# Mutations in a minibinder against tRNA-specific adenosine deaminase

The target was tRNA-specific adenosine deaminase.

Target sequence: MNGSERQRWMQILLERAREVGQSGEIPISAVILDADGRCIGHGRNRREHHNDPLGHAELVALRQASVLQGDWRFNSCTLLVTLEPCPMCAGALIQARMGTVIFAAHDPKRGALGGTINLAAHQSAHHRMTVIGGVLEREARLLLEDWFRRRRRGSR

Starting binder sequence: ETDKFFKKLEKRIKKRNPNAKEAQKLYKKLKAIVKKLKTKKEYEKFAKFLEKILDENILEYDPDPDDVNSDELLMLRVMYNVRKFLKKKAKQ

Computed backbone of the complex, before any changes:
């Protein structure tokens, strides 16, 4: 997957994340692409609408993609997501043997692929993923910052 | 080879959801179409047709997080697996 394809998909994900934010969920979206670059799963944050503490975009996408392809293994697949995966999702991606993870915004507080910890490089990781961060990072960070700022005003 | 592929696909779809009636109608229809295809070019053309449908529909599918065996998701799975089979046949 080349750099222009990464940016194109991340732009699509940012547009979808904006829609997620308008619905009241944290504006995070993900897709999983197969070896041919076709989307086989997508996810958006669902925690509030579904009372699901596991309702992260990455996990929603993983469950959908595993059913669609008929396999739990993702060795030749790529996950793209608008925010660096947390420890829960990073662990799930390692368990799913995800080939490549691409994210936009780093998460210095909860990011588990270099932000606060790096589970992909941890000795407990039985599978090695290629990790690429920072794709359209400024746009993703501004989207999240604007969303949280508006929530603080709205709570007044 | 075609019959064997569709027999396996049918078994897997029914195992996940025996009530996925639209997915069952779909693999029966696709089986009939695929059995009429003879050439590498025909396999590639039909695979591209299924790819276009998949690309147009997968991002619009909004699954119930508690129902990963919905008829809609299984229809997408049918199309994805038939397309993969066609691409494999086109390389033979």
């Amino acid at each position: 997957m080349n750099g222009s394809e990464r940016q194109r998909w991340m732009q699509i994900l940012l547009e979808r994340a904006r829609e997620v934010g308008q619905s009241g969920e944290i504006p995070i979206s993900a897709v999983i692409l197969d070896a041919d670059g076709r989307c086989i799963g997508h996810g958006r944050n669902r925690r509030e609408h579904h009372n699901d503490p596991l309702g992260h975009a990455e996990l929603v996408a993983l469950r959908q993609a595993s059913v669609l392809q008929g396999d739990w293994r993702f060795n030749s697949c790529t996950l793209l997501v608008t925010l660096e995966p947390c420890p829960m999702c990073a662990g799930a991606l390692i368990q799913a043997r995800m080939g490549t993870v691409i994210f936009a915004a780093h998460d210095p507080k909860r990011g588990a692929l270099g932000g606060t910890i790096n589970l992909a490089a941890h000795q407990s990781a039985h599978h090695r993923m290629t990790v690429i961060g920072g794709v359209l990072e400024r746009e993703a960070r501004l989207l999240l910052e604007d969303w949280f700022r508006r929530r603080r005003r709205g709570s007044r | 080879e075609t019959d064997k592929f569709f027999k396996k696909l049918e078994k897997r779809i029914k195992k996940r959801n025996p009530n996925a009636k639209e997915a069952q109608k779909l693999y029966k229809k696709l089986k009939a179409i695929v059995k009429k295809l003879k050439t590498k070019k025909e396999y590639e053309k039909f695979a591209k047709f299924l790819e276009k449908i998949l690309d147009e529909n997968i991002l619009e599918y909004d699954p119930d997080p508690d129902d990963v065996n919905s008829d809609e998701l299984l229809m997408l799975r049918v199309m994805y697996n038939v397309r993969k089979f066609l691409k494999k046949k086109a390389k033979q």

All structures and binding effects described here were inferred by computation, and none was measured.

## R to Y at position 83

Changing R to Y at position 83, in binder helix 4, made predicted binding weaker, and the parent sequence was kept. The arginine had formed salt bridges with target D34 and D36, despite lying near the positive charge of target R38. Tyrosine only grazed R38. Binder K84 took over the salt bridges, apparently without making up for the loss.

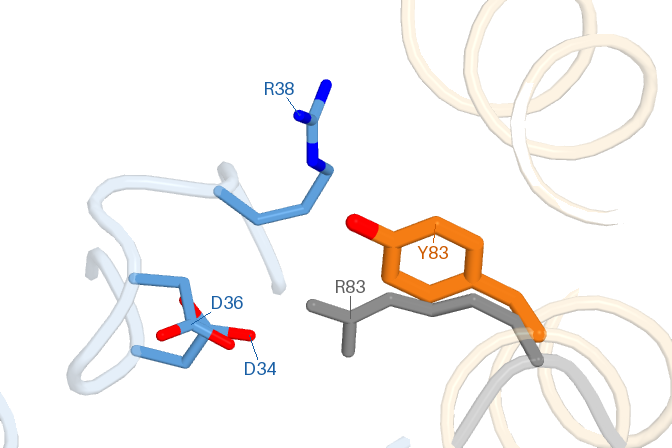
R to Y at position 83, with the old side chain in gray, the new one in orange and target D34, D36 and R38 in blue. Throughout, dashed lines are the polar contacts of just the one model drawn; some don't hold up in repeat predictions, and the text doesn't count them.

## R to M at position 77

The mutant with R to M at position 77, in helix 4, was expected to be a much stronger binder and became the parent sequence. Arginine had hydrogen-bonded to the backbone of target V67 and rested against target L68. Methionine gave up that bond and lay against both residues, suggesting that this hydrophobic patch suited a nonpolar side chain. Elsewhere, binder R12 picked up a bond to the V67 backbone and binder P63 met target H42 and V60, while binder I58 and L59 lost some packing.

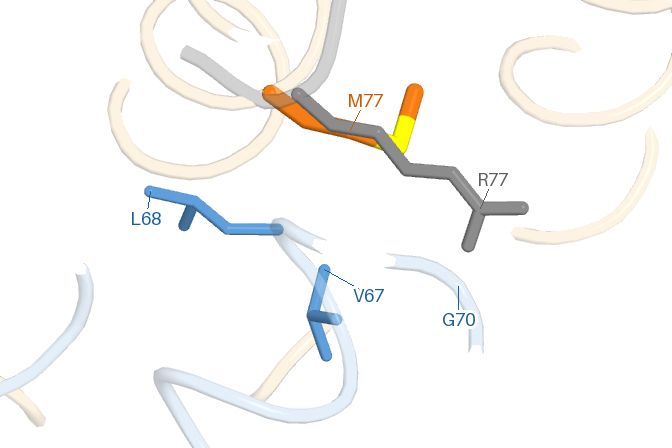
R to M at position 77, with target V67, L68 and G70.

## L to I at position 59

Predicted binding was much weaker with L to I at position 59, in helix 3, and the mutation was dropped. Leucine had contacted target W9, R16 and H42 and made a backbone hydrogen bond with R16. Isoleucine engaged only H42, and binder I58 and Y61 lost their backbone hydrogen bonds with that residue. Branching closer to the main chain may have fitted the site poorly.

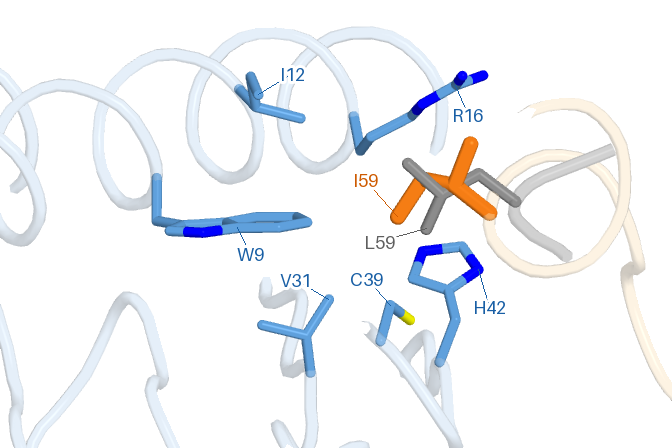
L to I at position 59, among target W9, I12, R16, V31, C39 and H42.

## D to N at position 55

Mutating D to N at position 55, in helix 3, gave much weaker predicted binding, so the parent sequence stood. The aspartate's salt bridge with target R38 dwindled to a marginal contact, and binder R83 lost its bridge to target D36. Because asparagine is similar in size but neutral, the missing charge was the likely cause.

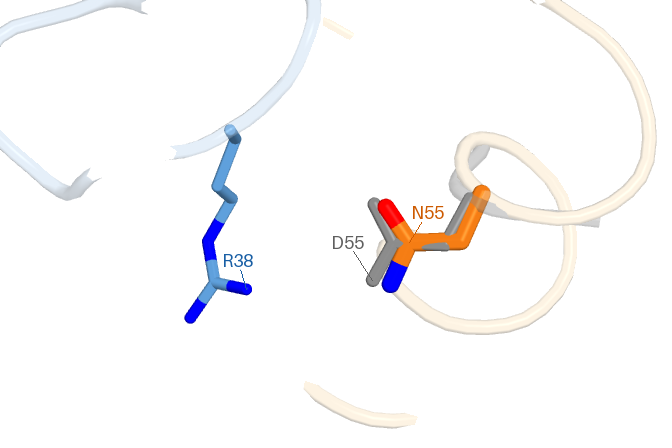
D to N at position 55, beside target R38.

## L to N at position 73

With L to N at position 73, in helix 4, predicted binding was stronger, and the mutation was carried forward alongside M77. Leucine had lain against target Q64, V67 and L68, whereas asparagine hydrogen-bonded to Q64. Pairing the neutral amides may have been worth more than the lost packing. New contacts elsewhere, including a salt bridge from binder D64 to target R46, could also have contributed.

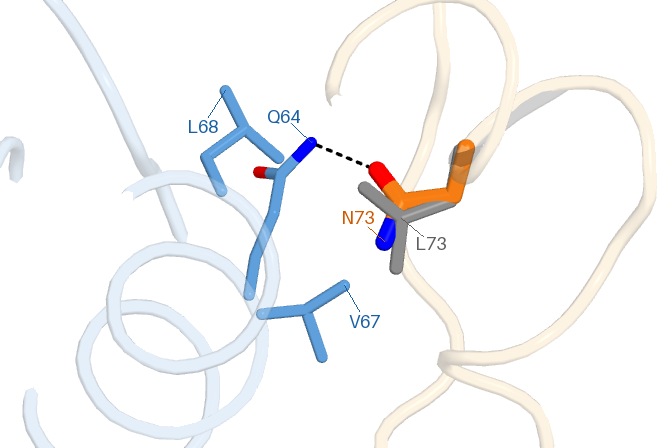
L to N at position 73, with target Q64, V67 and L68.

## V to E at position 68

A weaker binder was expected from V to E at position 68, in the loop between helices 3 and 4, and this mutant was set aside. Glutamate kept valine's contacts with target R63 and V67 and added a salt bridge to R63. However, binder I58 and Y61 lost their backbone hydrogen bonds with target H42, and binder L59 lost its packing against target R16. These losses may have outweighed the new charge pair.

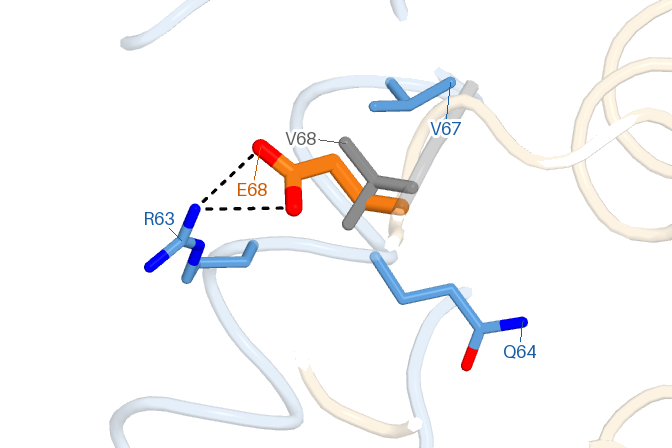
V to E at position 68, with target R63, Q64 and V67.

## L to F at position 59

The mutation of L to F at position 59 led to weaker predicted binding and was not retained. Phenylalanine preserved the backbone hydrogen bond with target R16, but its ring leaned on target W9 and I12, whereas leucine had leaned on R16 and H42. The salt bridge from binder D64 to target R46 also disappeared. The ring was perhaps too bulky to sit as leucine did.

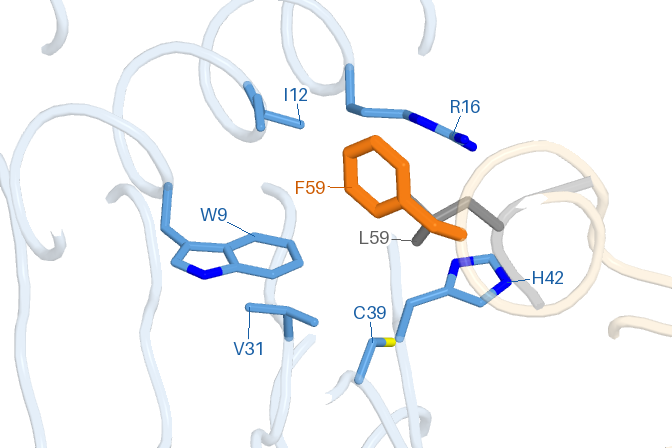
L to F at position 59, among target W9, I12, R16, V31, C39 and H42.

## I to S at position 58

Predicted binding became much weaker after the change of I to S at position 58, in helix 3, so isoleucine stayed. It had covered target C39 and I40 and made a backbone hydrogen bond with target H42. The small, polar serine scarcely reached C39, and binder L59 and P63 lost packing too. Hydrophobic bulk here probably helped seat the neighboring stretch of the binder.

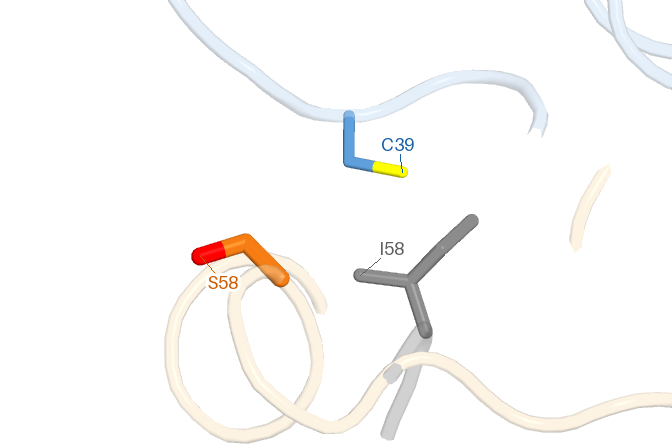
I to S at position 58, near target C39, with the old binder superimposed on the new pose.

## E to A at position 51

Changing E to A at position 51, in helix 3, left predicted binding about the same, and the parent sequence was kept. Glutamate had rested against target R38 and formed a salt bridge with it, while alanine made little contact. This bridge seemed dispensable, unlike the one from binder D55 to the same arginine.

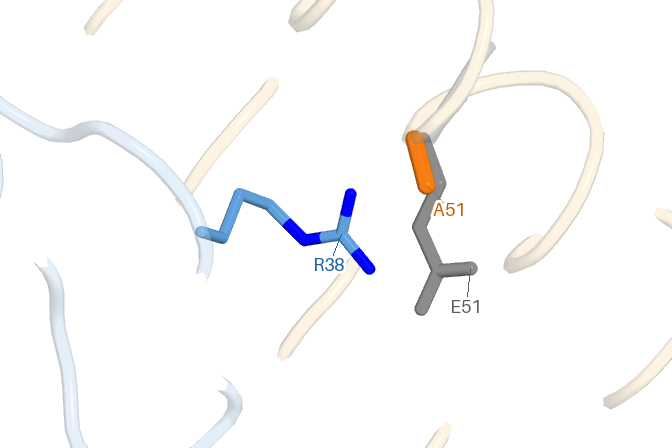
E to A at position 51, beside target R38.

## L to Y at position 59

The mutant carrying L to Y at position 59 was expected to be a much weaker binder and was discarded. Tyrosine contacted target W9, R16 and C39, but lacked leucine's backbone hydrogen bond with R16 and its packing against target H42. Binder D64 again lost its bridge to target R46. As with isoleucine and phenylalanine, the replacement failed to pack against R16 and H42 together, which suggested a preference for leucine's shape.

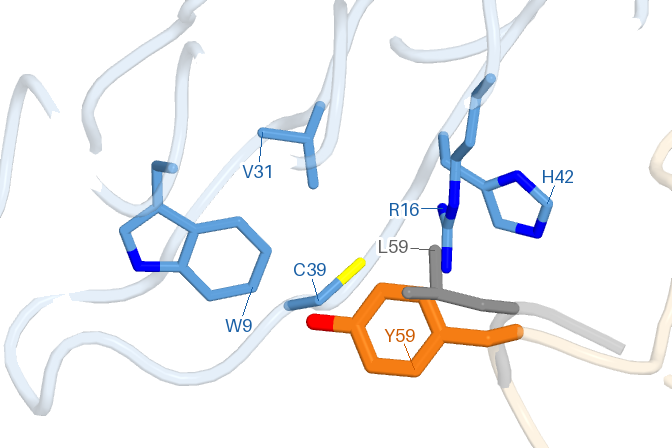
L to Y at position 59, among target W9, R16, V31, C39 and H42.

## N to D at position 73

Much weaker predicted binding followed from N to D at position 73, and asparagine was retained. Aspartate lost the hydrogen bond to target Q64 and only brushed target L68. Unlike asparagine, its charged side chain cannot donate a hydrogen bond and may have been costly to shield from water. Binder I58 and P63 also lost contacts with target H42, and binder D66 came near the like-charged target D52.

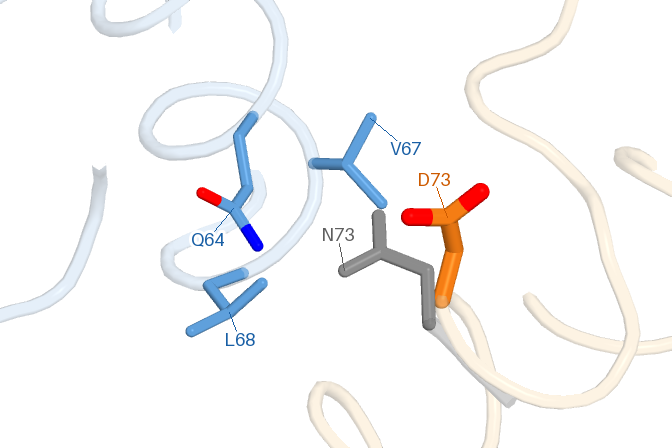
N to D at position 73, with target Q64, V67 and L68.

## Y to M at position 80

For Y to M at position 80, in helix 4, predicted binding was much weaker, and the parent sequence was unchanged. Tyrosine had hydrogen-bonded to target D34 and lain against target D34, I40, L68 and Q69. Methionine kept only the hydrophobic contacts with I40 and L68. With no contacts changing elsewhere, this mixed surface appeared to favor a broad ring with a polar tip.

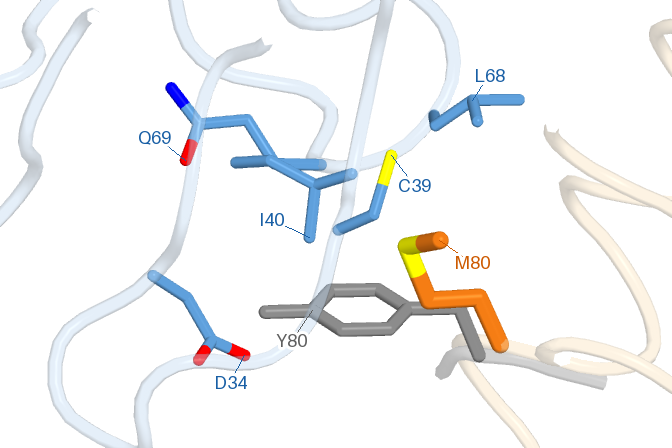
Y to M at position 80, among target D34, C39, I40, L68 and Q69.

## L to Y at position 54

The mutation of L to Y at position 54, in helix 3, was expected to give a stronger binder, and it joined M77 and N73 in the parent sequence. Leucine had made no lasting contact with the target. Tyrosine reached target R38 and L68 and hydrogen-bonded to the backbone of target C39. Its length and hydroxyl group probably accounted for the gain, although binder I58, L76 and Y80 each gave up some earlier packing.

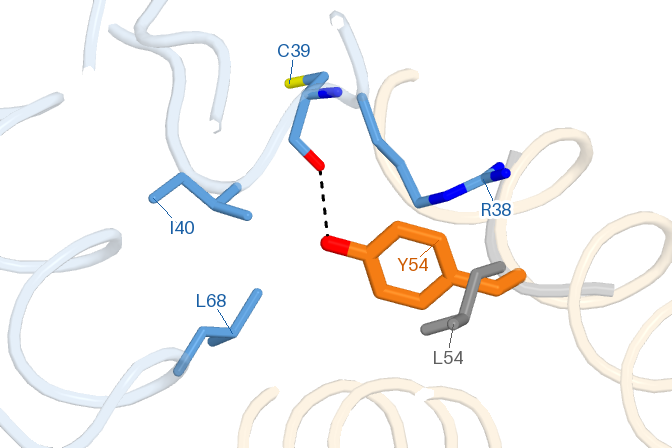
L to Y at position 54, with target R38, C39, I40 and L68.

## N to K at position 73

Predicted binding was weaker with N to K at position 73, and the mutation was not adopted. Lysine lost the hydrogen bond to target Q64 and made only glancing contact with target L68, while binder P63 also lost touch with Q64. Of the residues tried here, only asparagine hydrogen-bonded to Q64, a plausible reason for its advantage.

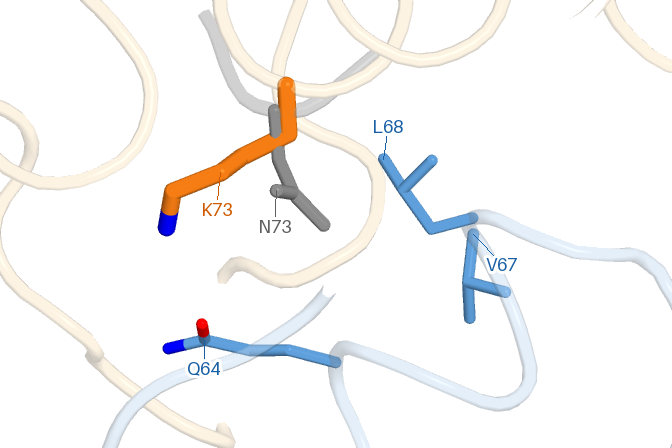
N to K at position 73, with target Q64, V67 and L68.

## R to Y at position 83 in the updated parent sequence

This time, R to Y at position 83 left predicted binding essentially unchanged, and arginine stayed. In this parent sequence, binder R83 sat near target R38 without its earlier salt bridges, so there was presumably less to lose. Tyrosine lay against R38 and hydrogen-bonded to it, and binder K84 gained a bridge to target D34, but binder Y80 lost its own contact with R38.

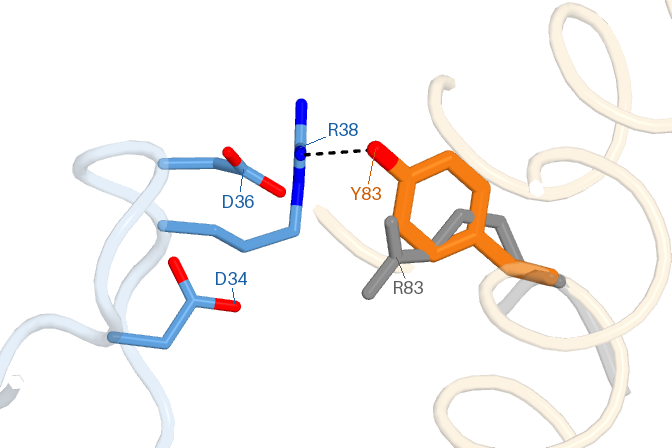
R to Y at position 83, with target D34, D36 and R38.

## L to F at position 76

The mutant with L to F at position 76, in helix 4, was expected to bind about as well as the parent sequence and did not replace it. Leucine had only skimmed target Q64 and L68, and phenylalanine likewise hardly reached L68. Binder P63 lost contact with target V60, as did binder Y80 with target L68. The contacts did not explain why these losses were tolerated.

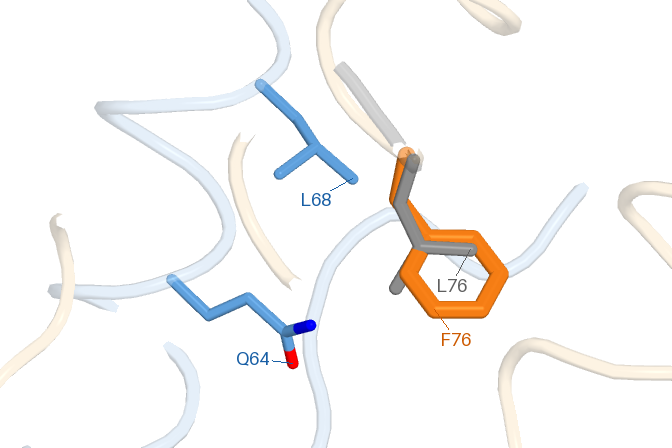
L to F at position 76, near target Q64 and L68.

## L to Y at position 54, L to N at position 73 and R to M at position 77 together

The best design carried these three mutations. It was expected to be a much stronger binder than the starting sequence, and its interface was modelled with confidence.

Final binder sequence: ETDKFFKKLEKRIKKRNPNAKEAQKLYKKLKAIVKKLKTKKEYEKFAKFLEKIYDENILEYDPDPDDVNSDENLMLMVMYNVRKFLKKKAKQ

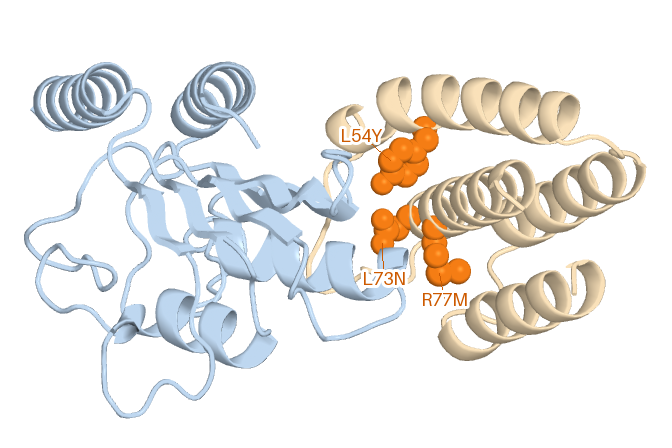
The final complex, with the target in pale blue, the binder in pale orange and the side chains that differ from the start as orange spheres.

In binder helix 3, the predictions favored Y54 reaching the backbone of target C39, a negative charge at position 55 facing target R38, hydrophobic bulk at position 58, and leucine at position 59 against target W9, R16 and H42. In helix 4, they favored a neutral amide at position 73 for target Q64, nonpolar M77 over target V67 and L68, and Y80 spanning target D34, I40 and L68. The connecting binder loop supplied salt bridges from D62 to target R44 and R46 and packing from its own P63, P65 and V68, although only V68 was varied.

The predictions disfavored isoleucine or the aromatic residues tried at binder position 59, loss of the charge at 55, serine at 58, glutamate at 68, a charge of either sign at 73, and methionine at 80. Binder positions 51 and 76 tolerated the mutations tried, and R83 appeared to matter only when it bridged both target D34 and D36. Several mutants with weaker predicted binding lost backbone hydrogen bonds from binder I58 or Y61 to target H42, so the predictions favored adding contacts while leaving those bonds intact.